Interviewer: What surface does the binder cover on this target, a glyoxalase-related protein domain-containing protein from Hyphomicrobiales?

Designer: A helical patch, an exposed strand edge and the loops nearby. All structures and binding effects here are predicted by computation, not measured.

Interviewer: The target sequence is MRKPASHLTTSDLKTEAREYRAAQLDAGRPISHAQSLEMVARFHGFRDWNTAAGVLPVTRGPAFAVSQRIEGTFLKQKFTGTIIGVAALGAGDMFKLTIQFDEPVDVVTFDSFSAFRHRVDATVTRNGISPSRTSDGEPHMVIANPQ

The starting 77-residue minibinder is SVTFEAFFDKPLDSEELQPVLSEGIDVLGDYADGDEAEIVILPDKVSYSLNEDVEPTEEQRAVFEEYVERLRELQEQ

Predicted complex (target, then binder):
């Protein structure tokens, strides 16, 4: 079922583009991801994909921002800090964040040894959860973003 | 690899810039066309790096330049 144009989001158009690209491939006309987005944007009356992305509502604001205050856990230790760098990787589903901690974080679990970090790079999903896990299954990084 | 870079005299940390930066990250990722791309935002720089042996398209360059121009215009208000 197609949504009315007044309710379309960028996510809706990306879904259509994937379907359009797959249908074109099945018909022997392979096109790129960017080409599929351009065609779907034009189908909905936009000049190009960049225009559509700038006009259509998105479901949320930025995933992460430079100077953003954050809190969470790193190697199961609580922290507060500031994002000082953001790198979006691949198709924009993974983010490498450079985080400056307010207080040093002890990243060693041995009782007789400490290793403090003031800054880390951490790769997380858009939800702020690292795919990397500790040996007991906890994510290396979990970012909570209180408002 | 091919890297497009733009440097800024004012830090890219104002709230007014964040929607444009977020949109730019998403759209530049879309125009990377399935290639491994890295879009880096620092207080003084935006960079768009494309995977090693991929020639940049005219669209990738144009979209990058458009987002840089939008950021500069917002900073000049």

How do they meet?

Designer: The binder's second strand pairs with target Val86 and Ala88. Its two helices face the patch around target Lys14, Trp49 and Asn50. Mutations are always in the binder, and each round is compared with the template, the best design so far.

Interviewer: Which way does affinity move with leucine 12 to valine and glutamate 38 to aspartate?

Designer: Sharply downward, by prediction, with no reliable placement on the target. Loop residue Leu12 only grazes target Val66, but the binder's strand residue Glu38 lies against target Ala87 and Leu89 and forms a salt bridge with Lys96. Shorter aspartate may not reach, though either mutation could be responsible.

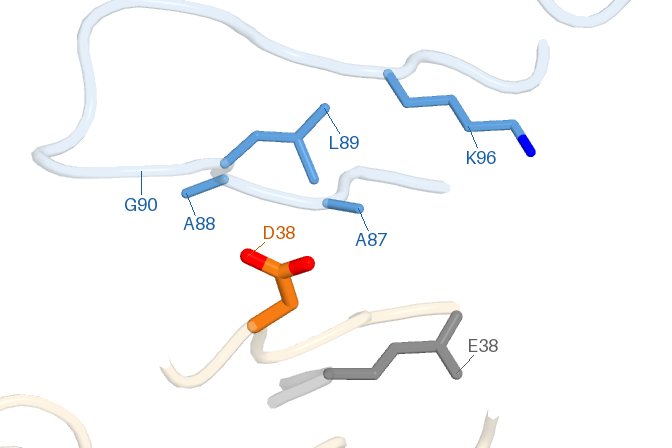
Glutamate 38 to aspartate near target Ala87, Leu89 and Lys96, with the old side chain gray, the new one orange and target residues blue. In every panel, a dashed line is a polar contact in that particular model; the text follows the consensus of the predictions, so the two can differ.

Interviewer: With isoleucine 39 to valine and isoleucine 41 to valine, does it hold on differently?

Designer: Not really; predicted binding is about the same, so the template stays. These strand positions keep their backbone hydrogen bonds to target Ala88 and Val86, and Val41 still meets target Val66. Valine, also beta-branched, probably preserves the strand's shape.

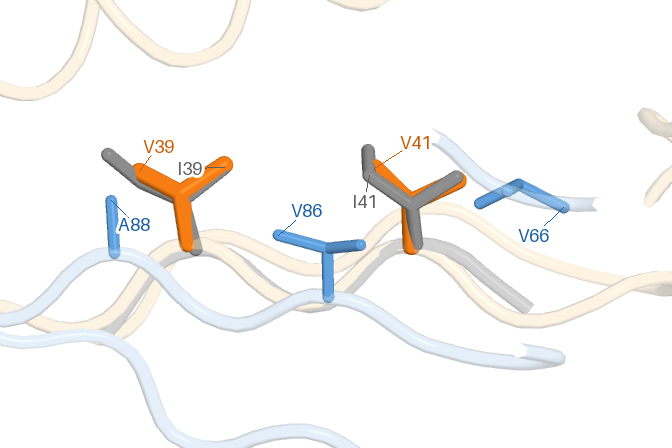
Isoleucine 39 to valine and isoleucine 41 to valine, with target Val66, Val86 and Ala88.

Interviewer: Is binding better after serine 22 to aspartate and alanine 37 to isoleucine?

Designer: No, it is predicted to be far worse, without a trustworthy pose. In the template, first-helix Ser22 rests against target Pro62, and loop residue Ala37 bonds backbone to backbone with target Gly90. Added charge or bulk may not fit these close approaches.

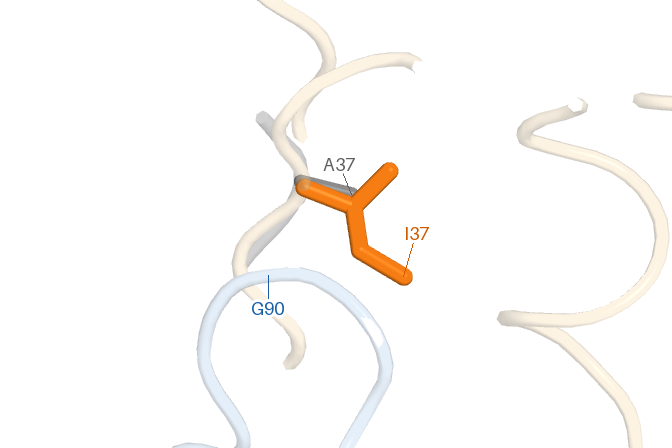
Alanine 37 to isoleucine, overlaid on the template's pose beside target Gly90.

Interviewer: Any penalty from glutamate 38 to glutamine and glutamate 66 to lysine?

Designer: Yes, a large predicted one, and the complex is uncertain. Neutral glutamine cannot keep the salt bridge to target Lys96, while lysine reverses a second-helix charge that hydrogen-bonds to target Asn50. Their effects cannot be separated.

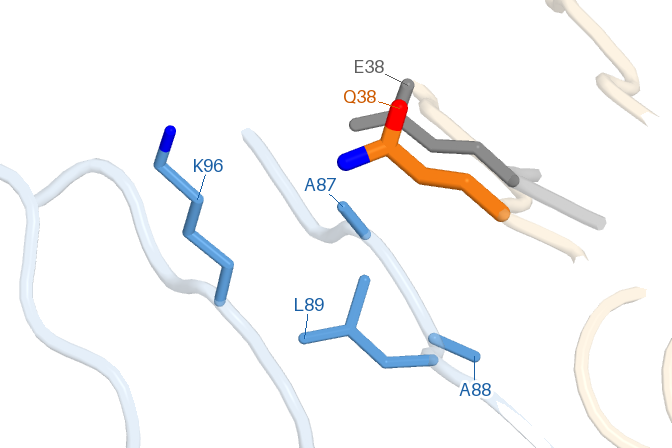
Glutamate 38 to glutamine near target Ala87, Leu89 and Lys96.

Interviewer: Where does affinity go with valine 63 to isoleucine and glutamate 76 to alanine?

Designer: Upward in the prediction, making this the template. Both sit in the second helix. Val63 hardly reaches target Asn50, whereas the larger isoleucine settles against it, although binder Asp30 loses its packing with target Trp49. Position 76 has no lasting contact either way, so better filling at 63 is plausible but not isolated.

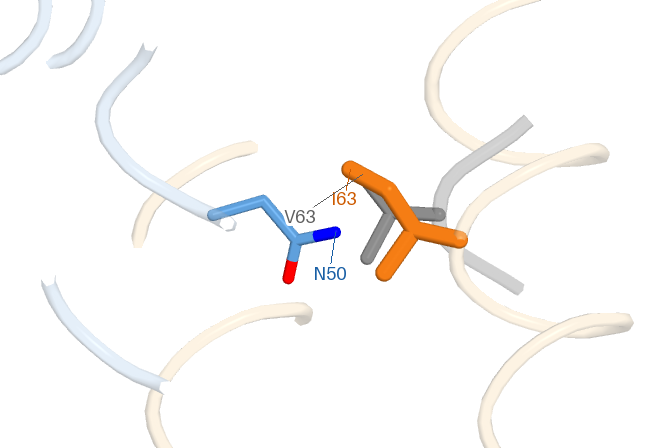
Valine 63 to isoleucine beside target Asn50.

Interviewer: Does the hold change with alanine 37 to leucine and isoleucine 41 to glycine?

Designer: Yes, the modelled hold is far weaker, with no dependable arrangement. Leucine may crowd the loop at target Gly90. Glycine removes the side chain facing target Val66 and could loosen the strand paired with Val86.

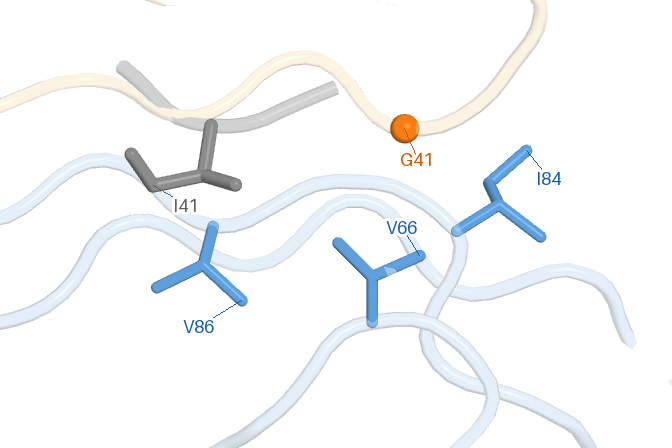
Isoleucine 41 to glycine, overlaid on the template's pose near target Val66, Ile84 and Val86.

Interviewer: Is binding improved by aspartate 26 to glutamate and isoleucine 39 to threonine, or not?

Designer: Improved, by prediction, and both carry forward. First-helix Asp26 only brushes target Lys14; the longer glutamate reaches a salt bridge with target Arg60. Beta-branched Thr39 keeps the backbone bond to target Ala88. The first helix also gains contacts at target Gly61, Pro62 and Ala91 while losing some at Glu38, Trp49 and Asn50, so the bridge may be only part of the reason.

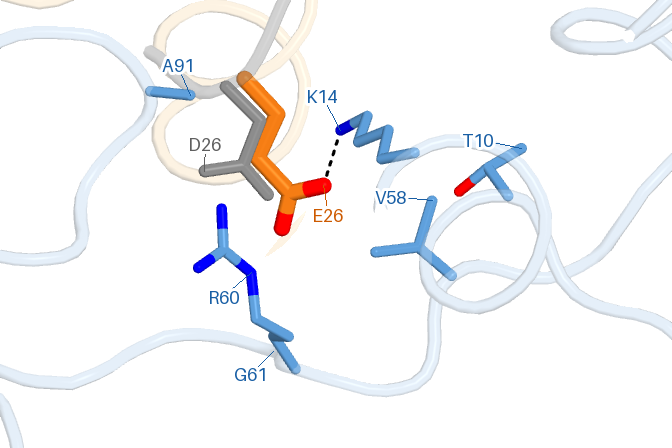
Aspartate 26 to glutamate with target Lys14, Arg60 and Gly61.

Interviewer: Is there a cost to glycine 24 to alanine and serine 49 to tyrosine?

Designer: None; it is a predicted bonus, and the new template. Neither first-helix position 24 nor third-strand position 49 steadily touches the target, and binder Ile25 loses contact with target Ala91, so contacts do not explain it. Alanine favors helices and tyrosine suits strands, which might steady the fold.

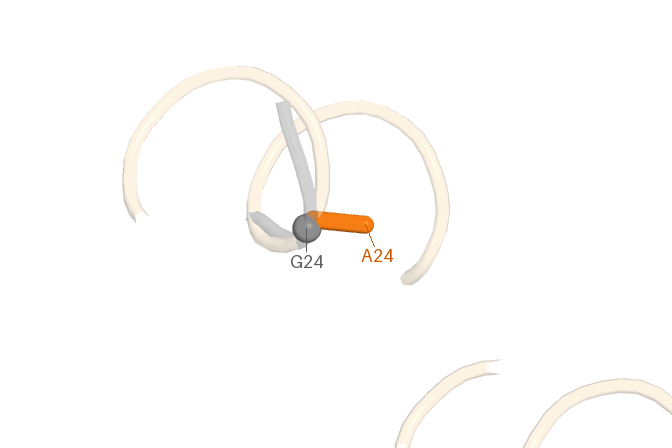
Glycine 24 to alanine, with the old binder overlaid on the new pose and no target residue close enough to draw.

Interviewer: Which direction does affinity take with glycine 29 to methionine and valine 40 to methionine?

Designer: Steeply down, as computed, with no convincing pose. First-helix Gly29 skims target Gly90 and Ala91, and strand residue Val40 sits against target Ala87. Long methionines may overfill either space.

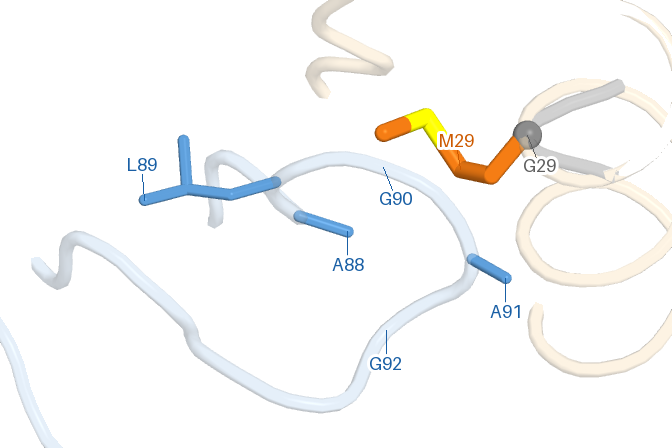
Glycine 29 to methionine, overlaid on the template's pose near target Leu89, Gly90 and Ala91.

Interviewer: Swap in valine 27 to leucine and isoleucine 41 to leucine. Does it hold differently?

Designer: Yes, it is predicted to lose much of its hold, and its placement is unclear. First-helix Val27 just brushes target Lys14, while Ile41 pairs with target Val86. Since valine is tolerated at 41, beta-branching may matter there, though every variant lacking it carries another mutation too.

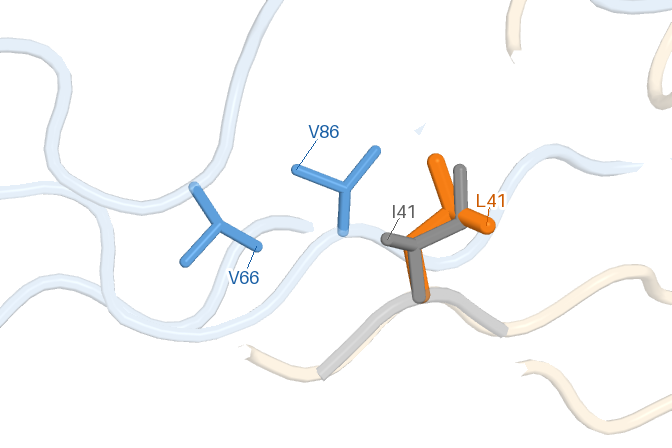
Isoleucine 41 to leucine, overlaid on the template's pose beside target Val66 and Val86.

Interviewer: Better or not after glutamate 59 to glutamine and glutamate 66 to methionine?

Designer: Better, the prediction says, so this becomes the template. Neither second-helix glutamate has a steady contact at this stage. Gln59 now hydrogen-bonds to the target's Glu38, perhaps because an amide can donate where an acid would be repelled. Met66 only grazes target Asn50. Meanwhile, binder Glu26 trades target Arg60 for Lys14, and binder Asp30 gains a hydrogen bond to target His33.

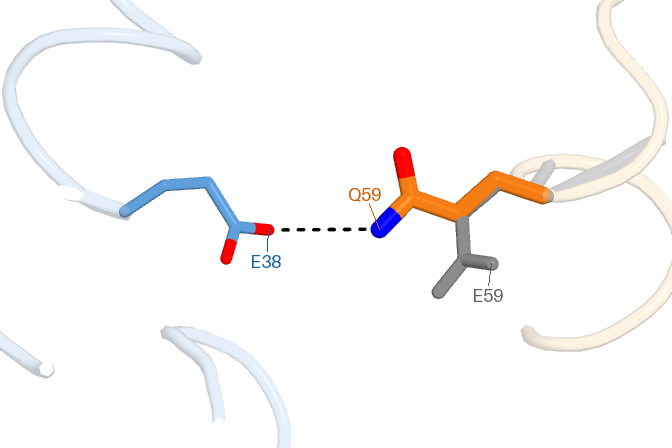
Glutamate 59 to glutamine beside target Glu38, with the old binder overlaid on the new pose.

Interviewer: Any binding penalty from aspartate 13 to threonine and aspartate 33 to asparagine?

Designer: A heavy one is predicted. Both sit in loops. Thr13 stays against target Val66 and Ser67 but drops the hydrogen bond to Ser67. Asn33 keeps the bond to target Ser32 but loses those to the backbone of His33 and Ala34. Those residues begin a helix, where exposed backbone amides probably prefer a negative charge.

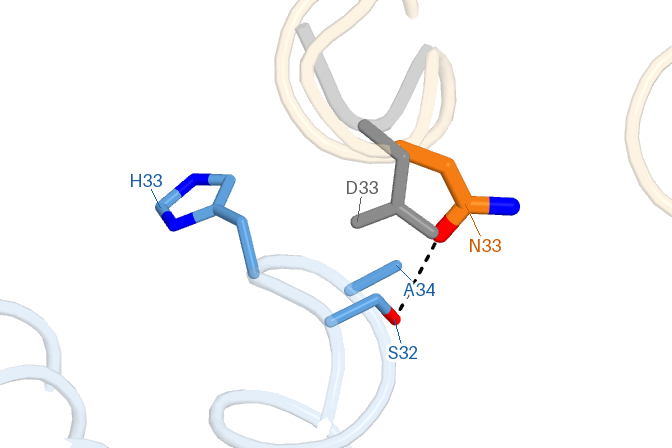
Aspartate 33 to asparagine with target Ser32, His33 and Ala34.

Interviewer: How does affinity move with glutamine 18 to glutamate and isoleucine 63 to valine?

Designer: Far downward, by prediction. First-helix Gln18 lies across target Pro62 and Ala65; glutamate keeps only Ala65, perhaps because charge suits this nonpolar spot poorly. Val63 still meets target Asn50. Farther away, binder Asp33 loses its bonds to target Ser32 and Ala34, suggesting a wider shift.

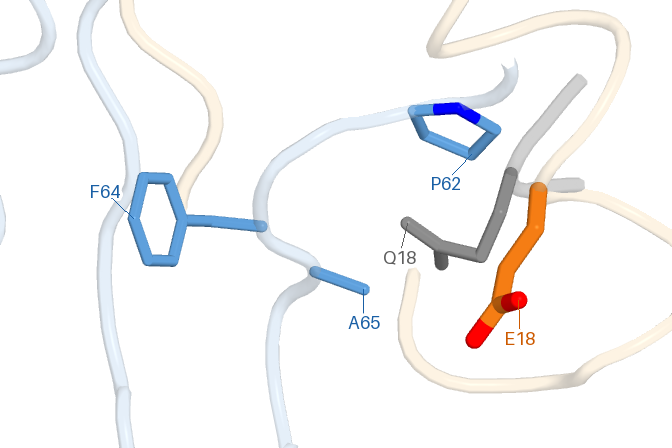
Glutamine 18 to glutamate near target Pro62, Phe64 and Ala65.

Interviewer: Does it hold any differently with glutamine 18 to tyrosine and glycine 29 to alanine?

Designer: Yes, far more weakly in the model. Tyr18 keeps target Pro62 and Ala65, and Ala29 skims Ala91. But binder Asp13 loses its Val66 contact and Ser67 bond, and binder Glu26 loses packing with target Lys14 while bridging to Arg126. Extra bulk at either position may nudge the binder aside.

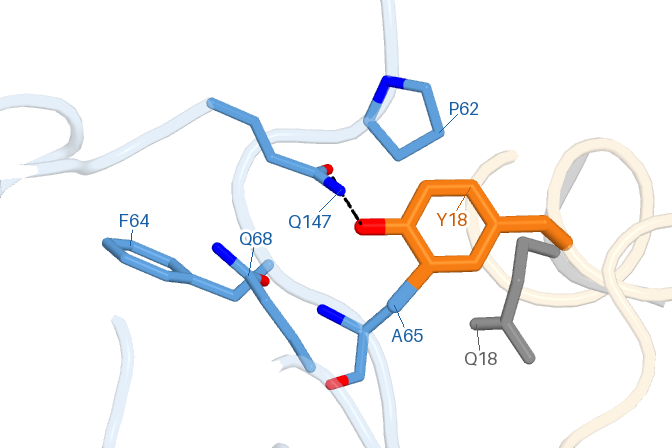
Glutamine 18 to tyrosine near target Pro62, Phe64 and Ala65.

Interviewer: Is binding better after proline 19 to leucine and aspartate 33 to leucine?

Designer: No, it is expected to be much worse. First-helix Leu19 makes fuller contact with target Pro62 than proline does. However, Leu33, whose side chain cannot hydrogen-bond, loses touch with target Ser32, His33 and Ala34, probably the greater effect.

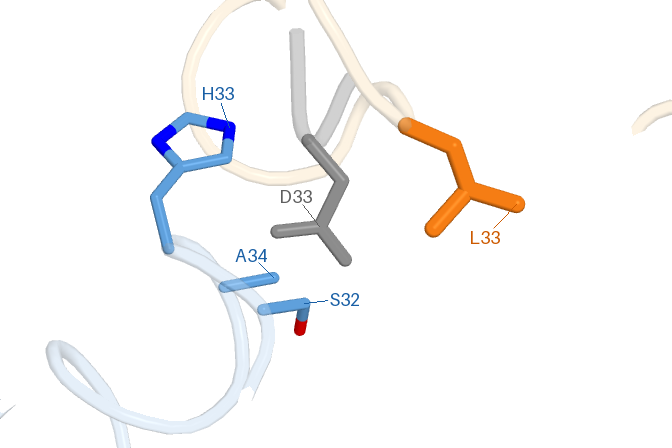
Aspartate 33 to leucine with target Ser32, His33 and Ala34.

Interviewer: Is there a penalty for aspartate 13 to asparagine and glutamate 26 to proline?

Designer: Yes, a severe predicted one, with no credible pose. Asparagine may weaken the bond to target Ser67. Proline removes the template's salt bridge to target Lys14 and could kink the first helix.

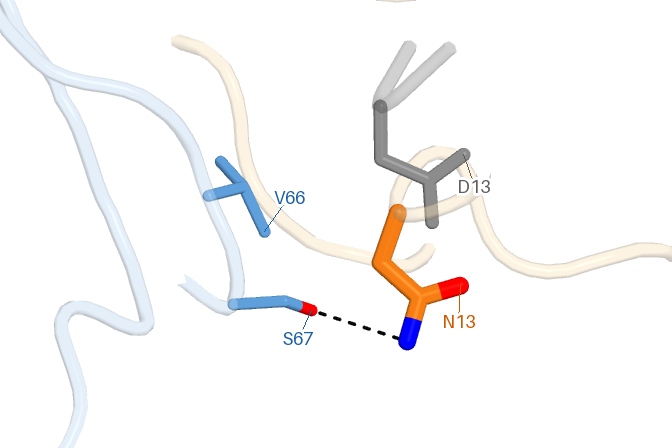
Aspartate 13 to asparagine beside target Val66 and Ser67.

Interviewer: Which way does affinity go with aspartate 33 to lysine and methionine 66 to leucine?

Designer: Predicted affinity falls sharply, and the docking is uncertain. Met66 has only a glancing contact with target Asn50, so suspicion falls on lysine, a positive charge facing the backbone amides of target His33 and Ala34. That fits the asparagine and leucine results at 33.

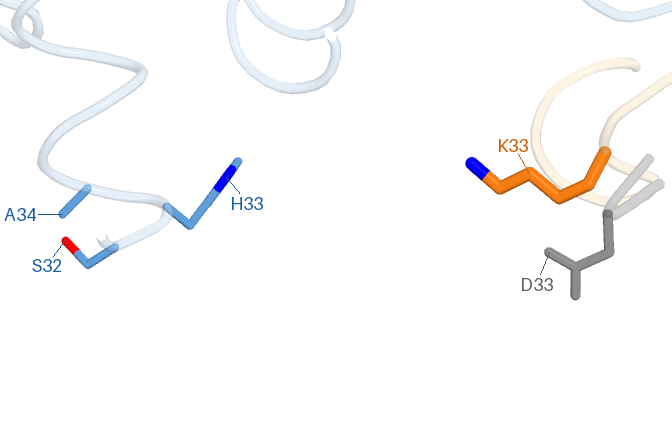
Aspartate 33 to lysine with target Ser32, His33 and Ala34.

Interviewer: With tyrosine 31 to phenylalanine and methionine 66 to tyrosine, does the hold change?

Designer: Yes, the computed hold is much weaker. First-helix Tyr31 nestles among target Glu38, Trp49 and Asn50, hydrogen-bonding to Glu38 and the backbone of the other two. Neither Phe31 nor Tyr66 keeps a steady contact, and neighboring first-helix contacts disappear. The missing hydroxyl is a likely cause, though bulk at 66 could contribute.

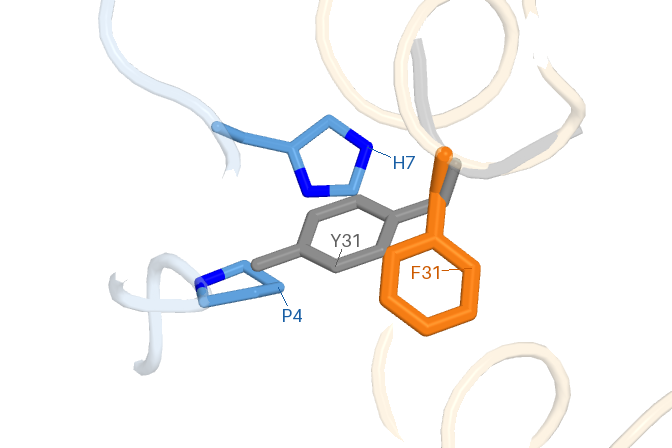
Tyrosine 31 to phenylalanine near target Pro4 and His7, with the old binder overlaid on the new pose.

Interviewer: Is binding better after aspartate 30 to leucine and tyrosine 31 to isoleucine, or not?

Designer: It is far worse by prediction, with no settled pose. In the template, first-helix Asp30 forms a salt bridge with target Lys14, hydrogen-bonds to His33 and Trp49, and touches Leu37. Purely hydrocarbon side chains can supply neither those polar bonds nor Tyr31's.

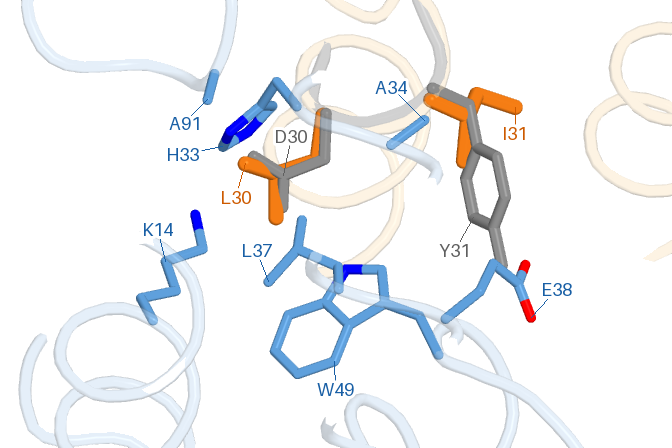
Aspartate 30 to leucine and tyrosine 31 to isoleucine, overlaid on the template's pose near target Lys14, His33, Glu38 and Trp49.

Interviewer: Which design comes out best overall?

Designer: The template carrying Ala24, Glu26, Thr39, Tyr49, Gln59, Ile63, Met66 and Ala76. It is predicted to bind far better than the start, with a confidently modelled interface.

Its sequence is SVTFEAFFDKPLDSEELQPVLSEAIEVLGDYADGDEAETVILPDKVSYYLNEDVEPTEQQRAIFEMYVERLRELQAQ

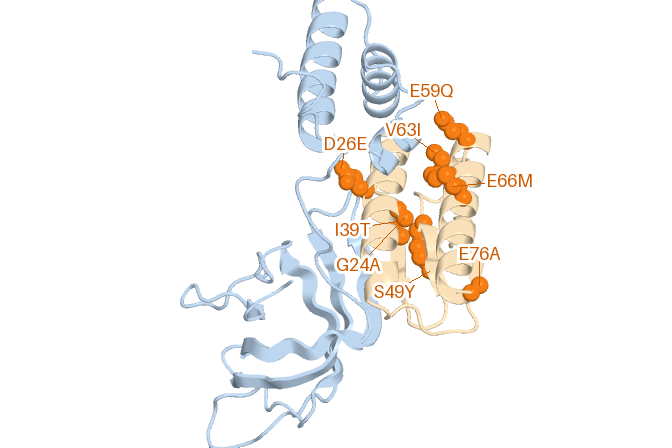
The final complex, with the target pale blue, the binder pale orange and side chains that differ from the start as orange spheres.

Interviewer: So what does this target want from a binder?

Designer: Bearing in mind that every mutation comes paired, the predictions favor polar anchors on the helical patch: binder Glu26 and Asp30 at target Lys14, Tyr31 among target Glu38, Trp49 and Asn50, and Asp33 at the helix start by target Ser32. They also favor neutral Gln59 facing target Glu38 and Ile63 against target Asn50.

Along the target's Val86 to Gly90 edge, they favor backbone pairing, with a small residue at binder position 37, glutamate at 38 and beta-branched residues from 39 to 41. Nearby, binder Asp13 suits target Ser67, and Gln18 suits target Pro62 and Ala65. They disfavor bulk at 29 or 37, proline within the first helix at 26, and stripping the charge or hydroxyl from the polar anchors.